Target, a tissue inhibitor of metalloproteinase from Flavobacteriaceae: MNRIILIIIFTLFFTNIYSQDTYVKLPFTKSNCPTFIIDKDIIANESAIGTTKELITEISVLKDKPNRKEHKFFNLTDNGIIFVSLKKETAFKTQSELNEFFGIEKNNGIYVNGYLIENSDYKIATECIIEIELVEPDTENKLENKAINVWTLTKEKRINGCVRQNVN

Starting design, an 88-residue minibinder: MVEIYKIDEAVIALFYEILVDGGFSEEEAIEELEELLEGPDYHTVRLTLEQLKKRLESYKNNKDIAKDPENKKVIEALERIIKEEEEE

Predicted starting complex, target first:
């Protein structure tokens, strides 16, 4: 009797694992950088902000990861979000355009730096696209379909973060 | 706990750098950092018209900066931004 119950619970446990739809991060995702956003909906990086900081008219900081219920930015990073308003047109790619380039259904969710972008209106600054990887479903990542992961961080920043290192 | 320090340090450093490069004095930037650290989870800073004009003057008065075509674009954009703000 207890063994049959354990087998049923074990089976249900495995099906729940495979059927969970909330992949807020790809496996082993770690980021020591805040997420950068230009003009409310264009995901960028520190370099793009740095080369245009003279045109910044407004800066906003979201200090902590917000509650999932309260904020559309919930799933962008664990290290806060920096928003800037630029008085310059920023070239971008839409999530649809990126998916279509890789033969993926245009409304499929995409990842940026390993974090799922849950708002389909967000764009990626063209100059900030450093690398795009195609992620296939496997036993570790819980994906149901292949997806793209867009890197806006250099490999060095993925490891060391965005903290200034040569402050005097 | 250690990760909390990294998050705060990274945000603090970048916020300060953006402000100083945006025309805040170091004293003004430190005051904004204090408000960021003590204030609510969402903090916004808008540059004043005076700060924008000071930034424009800094760009116009630096001879090496004025030679660079990219800096000419910055000067033109700042002049446009200032004009738009003055029309309000």
């Amino acid at each position: 009797m207890n063994r049959i119950i354990l087998i049923i619970i074990f089976t249900l446990f495995f099906t729940n694992i495979y059927s969970q739809d909330t992949y807020v991060k790809l496996p082993f995702t770690k980021s020591n950088c805040p997420t950068f956003i230009i003009d409310k909906d264009i995901i960028a990086n520190e370099s793009a902000i740095g080369t245009t900081k003279e045109l910044i008219t407004e800066i906003s900081v979201l200090k902590d990861k917000p509650n999932r219920k309260e904020h559309k930015f919930f799933n962008l990073t664990d290290n806060g979000i920096i928003f800037v308003s630029l008085k310059k047109e920023t070239a971008f790619k839409t999530q649809s355009e990126l998916n279509e380039f890789f033969g993926i259904e245009k409304n499929n969710g995409i990842y940026v730096n390993g974090y799922l972008i849950e708002n389909s209106d967000y764009k990626i600054a063209t100059e900030c696209i450093i690398e795009i990887e195609l992620v296939e479903p496997d036993t570790e990542n819980k994906l149901e379909n292949k997806a793209i992961n867009v890197w806006t961080l250099t490999k060095e920043k993925r490891i060391n973060g965005c903290v200034r290192q040569n402050v005097n | 706990m250690v990760e909390i320090y990294k998050i705060d340090e990274a945000v603090i450093a970048l916020f300060y750098e953006i402000l100083v490069d945006g025309g805040f004095s170091e004293e003004e930037a430190i005051e904004e950092l204090e408000e960021l650290l003590e204030g609510p989870d969402y903090h916004t800073v808008r540059l004043t018209l005076e700060q924008l004009k000071k930034r424009l003057e800094s760009y116009k008065n630096n001879k090496d900066i004025a030679k660079d075509p990219e800096n000419k674009k910055v000067i033109e954009a700042l002049e446009r931004i200032i004009k738009e703000e003055e029309e309000e």

All structures and outcomes here are computational predictions, and none has been measured.

## Variant 1: L14F

Swapping L14 for phenylalanine in the binder's first helix is predicted to strengthen binding. The leucine lies against target F36, E46 and I82, and the ring keeps those neighbours while also reaching target I49 and I59. This mostly hydrophobic patch appears to have more room than leucine can fill, so a larger side chain probably buries more of it. L14F is carried forward into the baseline, the best design so far.

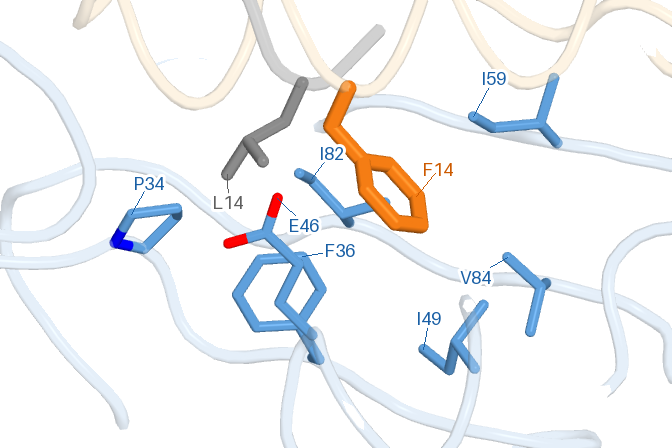
L14F, with the old side chain in gray, the new one in orange and target residues including F36, E46, I49, I59 and I82 in blue. In every panel, a dashed line is a polar contact in that particular model; some don't hold up in repeat predictions, and the text doesn't count them.

## Variant 2: L47F

With L47F, in the loop after the binder's strand, predicted affinity rises sharply. Both residues rest against target T57 and share a backbone hydrogen bond with it, but phenylalanine also covers target I56. Elsewhere, binder L78 comes into contact with target L55. The likely benefit is extra nonpolar packing just where the strand pairing ends. The baseline now carries L14F and L47F.

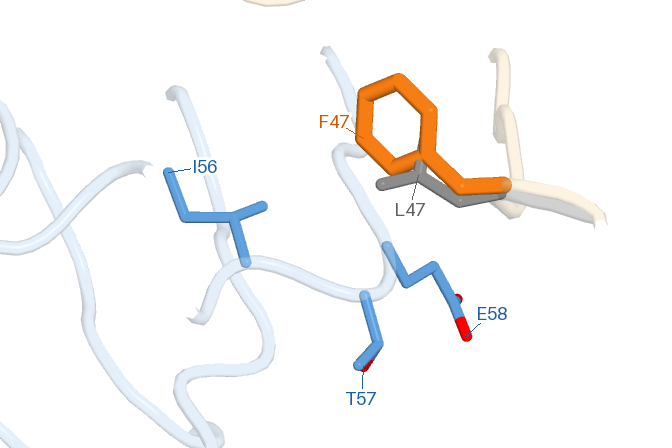
L47F beside target I56, T57 and E58.

## Variant 3: Y42E

Y42E, in the binder's strand, ranks far worse than the baseline. The tyrosine spreads across target S60, L62 and F83. With glutamate, the binder cannot be placed on the target reliably, so there are no new contacts to interpret. A short, charged side chain is presumably a poor substitute for a ring covering leucine and phenylalanine. Y42 stays.

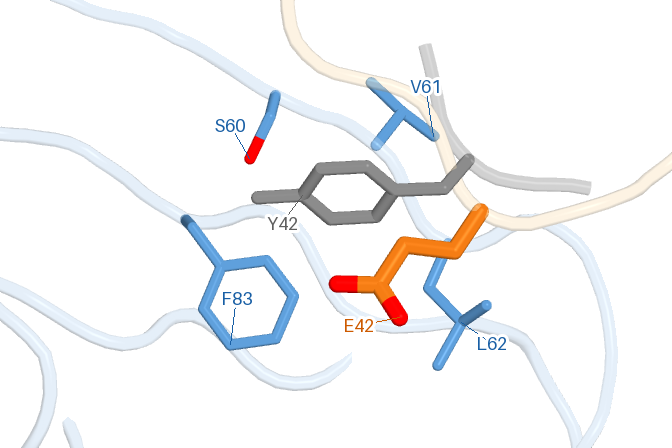
Y42E with target S60, V61, L62 and F83.

## Variant 4: H43Y

At the next strand position, H43Y leaves predicted affinity about where it was. Histidine and tyrosine make the same backbone-to-backbone hydrogen bond with target V61, and the larger ring adds no contact. Side chains alternate between the faces of a strand, which may be why this position seems to contribute through its main chain while its neighbour Y42 uses its ring. The baseline keeps H43.

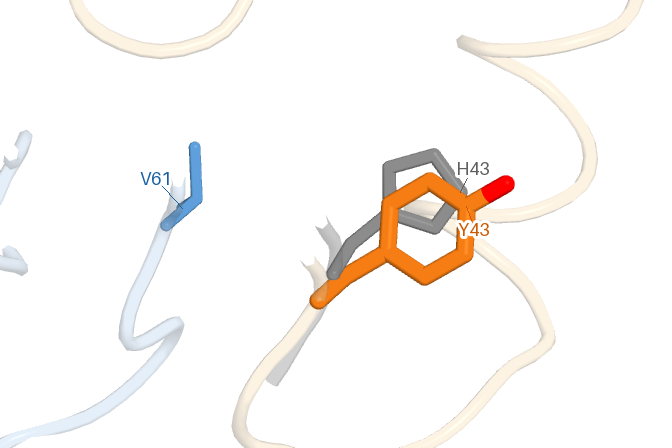
H43Y next to target V61.

## Variant 5: L36Q

The swap L36Q, in the binder's second helix, is predicted to weaken binding greatly. Leucine nestles against target V61 and K63 and hydrogen-bonds to K63 through its backbone. Glutamine keeps only the hydrogen bond. Valine and the hydrocarbon stem of lysine offer a greasy surface, which probably suits a polar amide much less than it suits leucine. The swap is dropped.

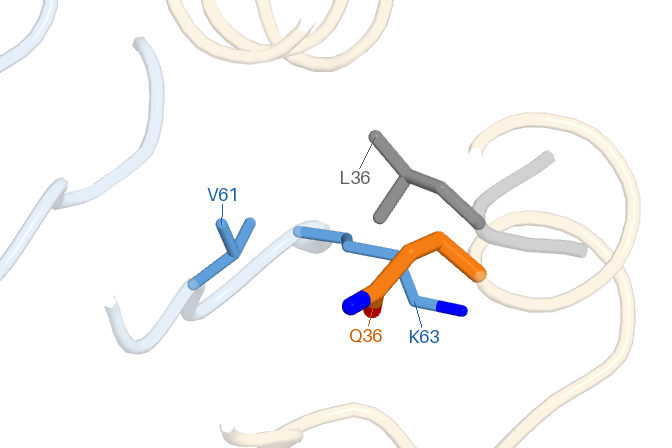
L36Q with target V61 and K63.

## Variant 6: A77W

Predicted affinity falls steeply with A77W, in the binder's fourth helix. Alanine sits against target L55, whereas tryptophan finds no stable contact with the target, and the binder shifts position. Binder L78 also comes away from target L55, and binder I81 from target T57. The bulky indole seems too large for the space, unseating the surrounding helix. A77 is retained.

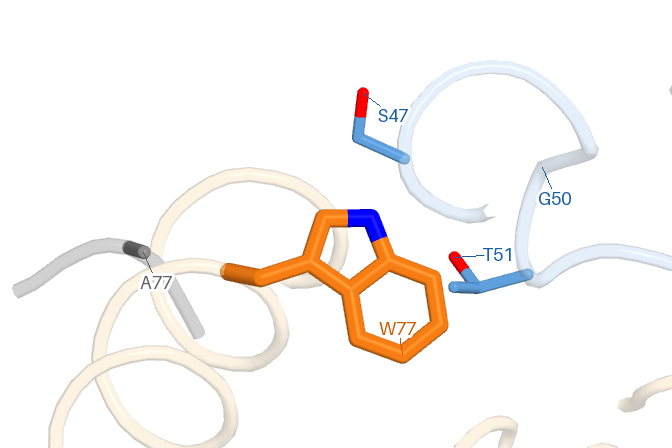
A77W, with the old binder laid onto the new pose and target S47, G50 and T51 shown.

## Variant 7: R46Q

R46Q, at the end of the binder's strand, ranks about level with the baseline. Arginine lies along target E58 and forms a salt bridge with it, while glutamine only grazes target T57 and E58. The charge pair apparently contributes little, perhaps because water competes well for charged groups at a protein surface. With nothing gained, the baseline keeps R46.

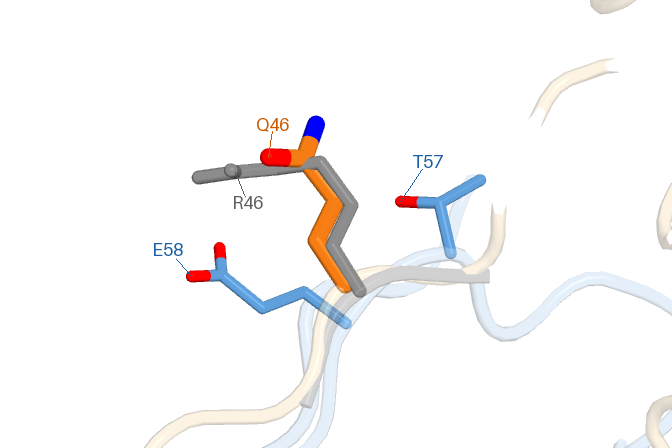
R46Q near target T57 and E58.

## Variant 8: A77V

Back in the fourth helix, A77V makes no clear difference to predicted binding. Valine preserves alanine's contact with target L55 and also reaches target K87, and a salt bridge appears elsewhere between binder E17 and target K53. Taken with A77W, this suggests that the site tolerates a little extra volume without rewarding it, but cannot take a large ring. The swap is not carried forward.

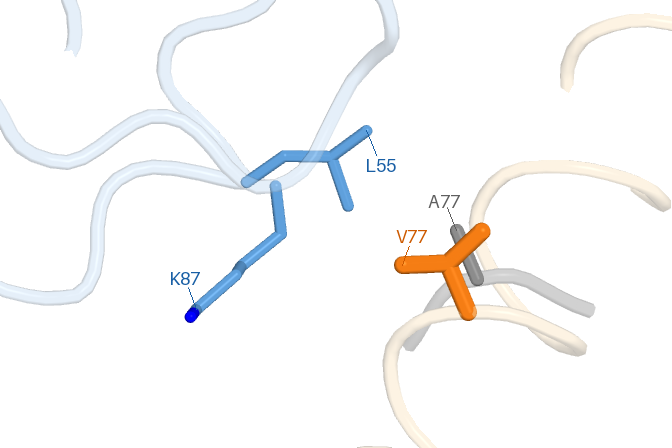
A77V with target L55 and K87.

## Variant 9: I18V

Shortening the binder's I18 to valine, in the first helix, leaves the ranking essentially unchanged. Valine still touches target I56 and I59 and now meets K53 as well. Binder D21 stops packing against target K53 while binder E17 forms a salt bridge to it, and binder Y5 picks up target K65. The hydrophobic contacts survive the loss of a carbon, which may explain the tolerance. I18 remains in the baseline.

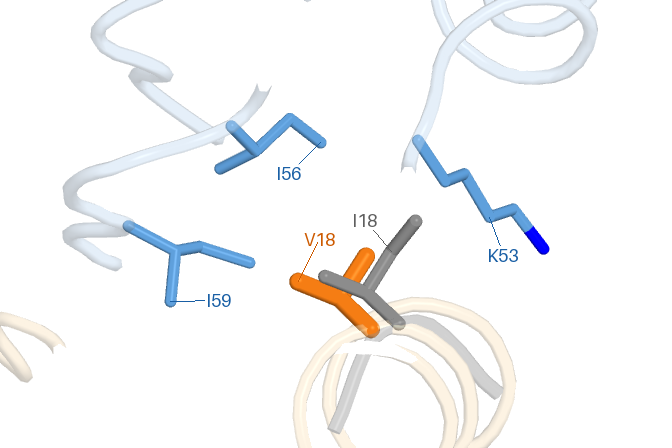
I18V beside target K53, I56 and I59.

## Variant 10: G39F

G39F, in the loop leading into the binder's strand, ranks much worse. The glycine backbone hydrogen-bonds to target K63, but phenylalanine has no lasting contact with the target and the pose changes. Binder P40 loses its own backbone bond to K63, and binder D21 and I81 no longer pack against target K53 and T57, respectively. Glycine allows tight turns that other residues resist, so the loop may need its flexibility or its small size to engage K63. G39 is kept.

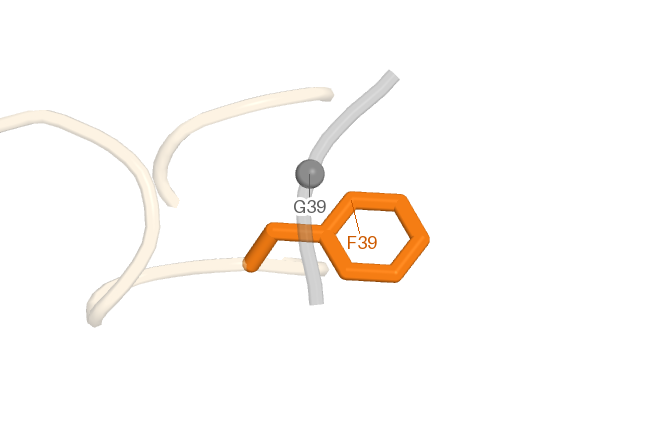
G39F, with the old binder laid onto the new pose and no target residue near enough to draw.

## Variant 11: L36E

Placing glutamate at the binder's L36, in the second helix, brings a large fall in predicted affinity. Like leucine, it lies against target V61 and K63 and keeps the backbone hydrogen bond to K63, so the contacts alone do not explain the drop. Since glutamine also fares badly, the likeliest reading is that this position needs a nonpolar side chain. Partly burying a carboxylate can be costly even beside a lysine. The baseline keeps L36.

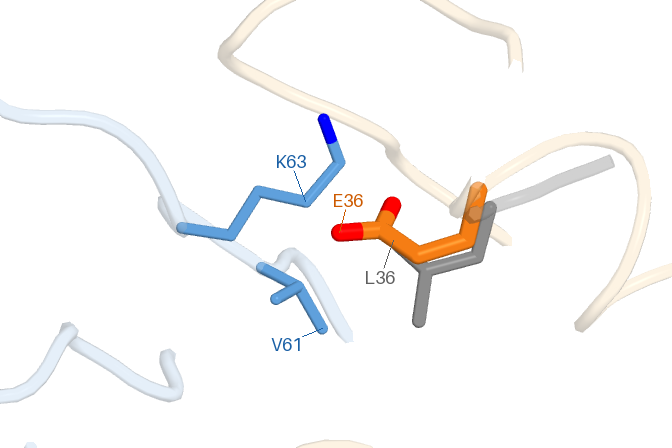
L36E alongside target V61 and K63.

## Variant 12: R55G

R55G, in the binder's third helix, is predicted to weaken binding. Arginine leans on target E54 and donates hydrogen bonds to the backbone of target E54 and I56, and glycine holds none of these contacts. Binder V11 and I81 also part from target V61 and T57, respectively. New contacts from binder F14 to target P34, E17 to target K53 and L78 to target E54 do not compensate. The lost hydrogen bonds are a plausible cause, though glycine may also loosen the helix. R55 stays.

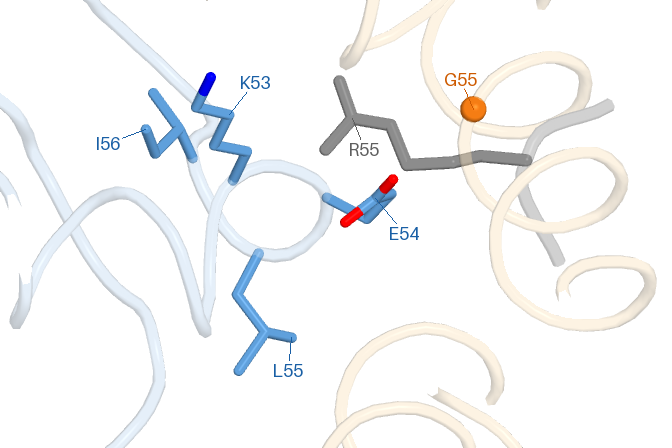
R55G with target K53, E54, L55 and I56.

## Variant 13: L37V

Predicted affinity holds roughly steady with L37V, in the binder's second helix. Leucine only brushes target K63, while the valine makes a backbone hydrogen bond to it. Neither side chain packs substantially against the target, which probably makes the exchange easy to accept, and the added bond brings no evident benefit. The baseline is unchanged.

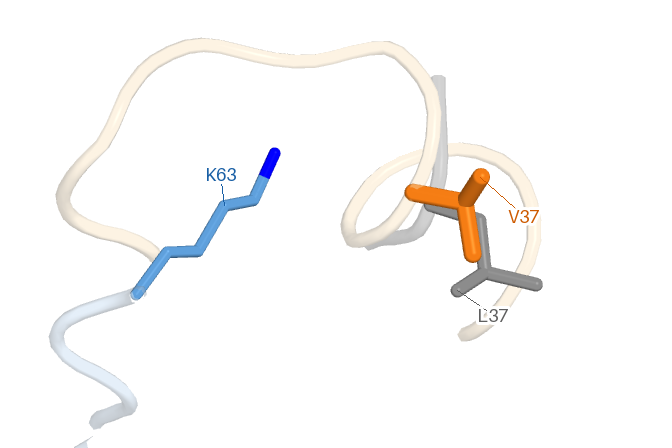
L37V near target K63.

## Variant 14: Y59F

Y59F removes a hydroxyl from the binder's third helix and ranks about the same as the baseline. Either ring rests against target E54. The hydrogen bond from Y59 to E54 in the starting design is already absent from the baseline, so the hydroxyl appears dispensable. Y59 is retained.

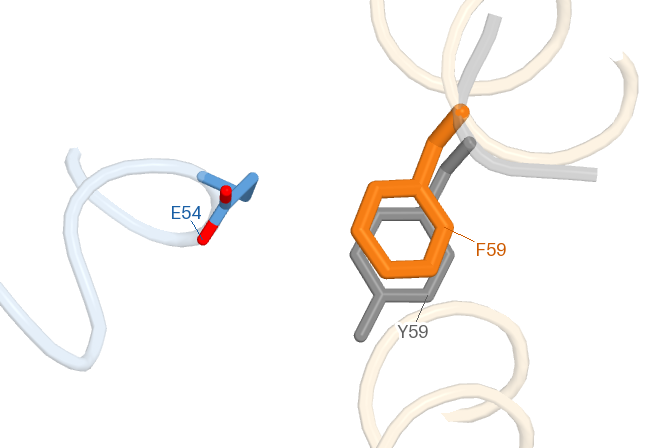
Y59F beside target E54.

## Variant 15: L52K

With L52K, also in the third helix, the design ranks worse. Leucine makes only glancing contact with target I56, and lysine settles against target T57 instead. Binder E17 gains a salt bridge to target K53, but binder R55 loses its hydrogen bond to the target's I56 backbone, and binder L78 and I81 separate from target L55 and T57. The leucine may support the interface indirectly by holding the binder's helices together, a job poorly suited to a charged residue. The swap is discarded.

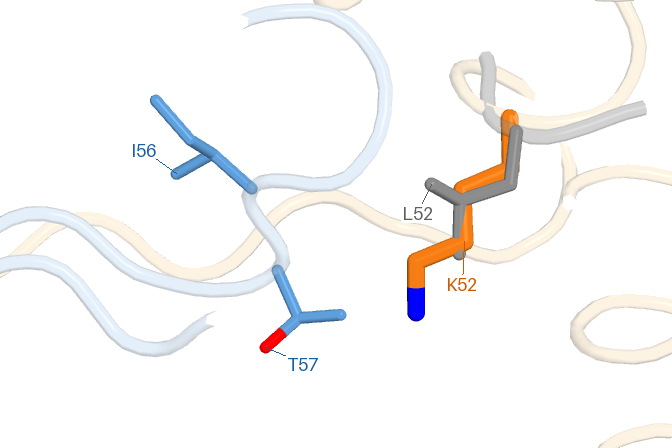
L52K with target I56 and T57.

## Variant 16: D41F

D41F, in the loop just before the binder's strand, has little effect on predicted binding. The backbone-to-backbone hydrogen bond with target K63 persists, and the ring adds packing against target L62, K63 and K65. Binder I81 also reaches target L55. The contacts do not explain why this brings no gain, although losing a negative charge near lysines might offset the packing. D41 stays.

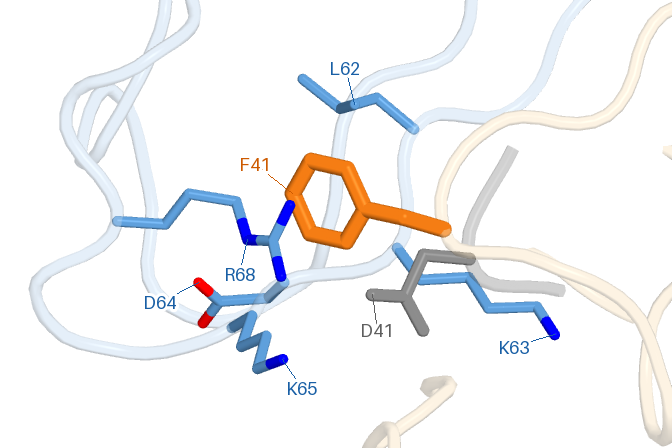
D41F among target L62, K63, D64, K65 and R68.

## The final design

The best design overall is variant 2, which carries L14F and L47F. It ranks far better than the starting design, and its interface is predicted with confidence.

Final sequence: MVEIYKIDEAVIAFFYEILVDGGFSEEEAIEELEELLEGPDYHTVRFTLEQLKKRLESYKNNKDIAKDPENKKVIEALERIIKEEEEE

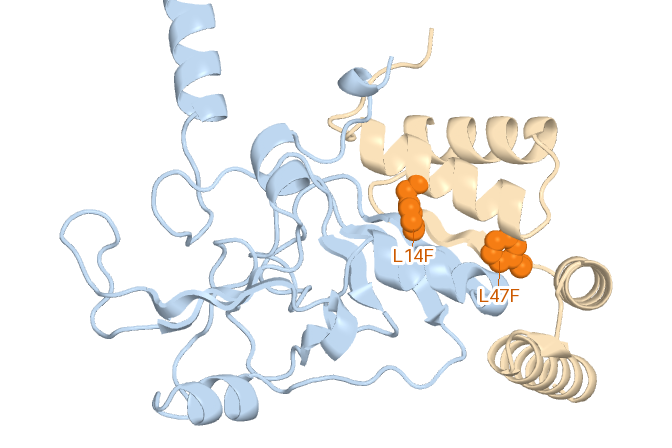
The whole final complex, with the target in pale blue, the binder in pale orange and the L14F and L47F side chains as orange spheres.

## What this target wants

The predictions favor a binder that pairs a strand with the target's backbone from T57 to K63, through binder positions 41, 43, 45 and 47, and covers the hydrophobic surface on either side. Phenylalanine is preferred to leucine at binder position 14, among target F36, I49, I59 and I82, and at position 47, against target I56 and T57. The predictions also favor keeping the ring of Y42 over target L62 and F83, a nonpolar L36 against target V61 and K63, and R55 within reach of the target's backbone at E54 and I56.

Several supporting positions on the binder seem to hold this arrangement in place: glycine at 39, leucine at 52 and a small residue such as alanine or valine at 77. The swaps tried at 18, 37, 41, 43, 46 and 59 are about neutral, so an added contact or a lost salt bridge need not change predicted affinity. The changes to avoid, according to the predictions, are polar or charged replacements for the hydrophobic packing at 36, 42 and 52, bulky rings at 39 and 77, and removal of the arginine side chain at 55.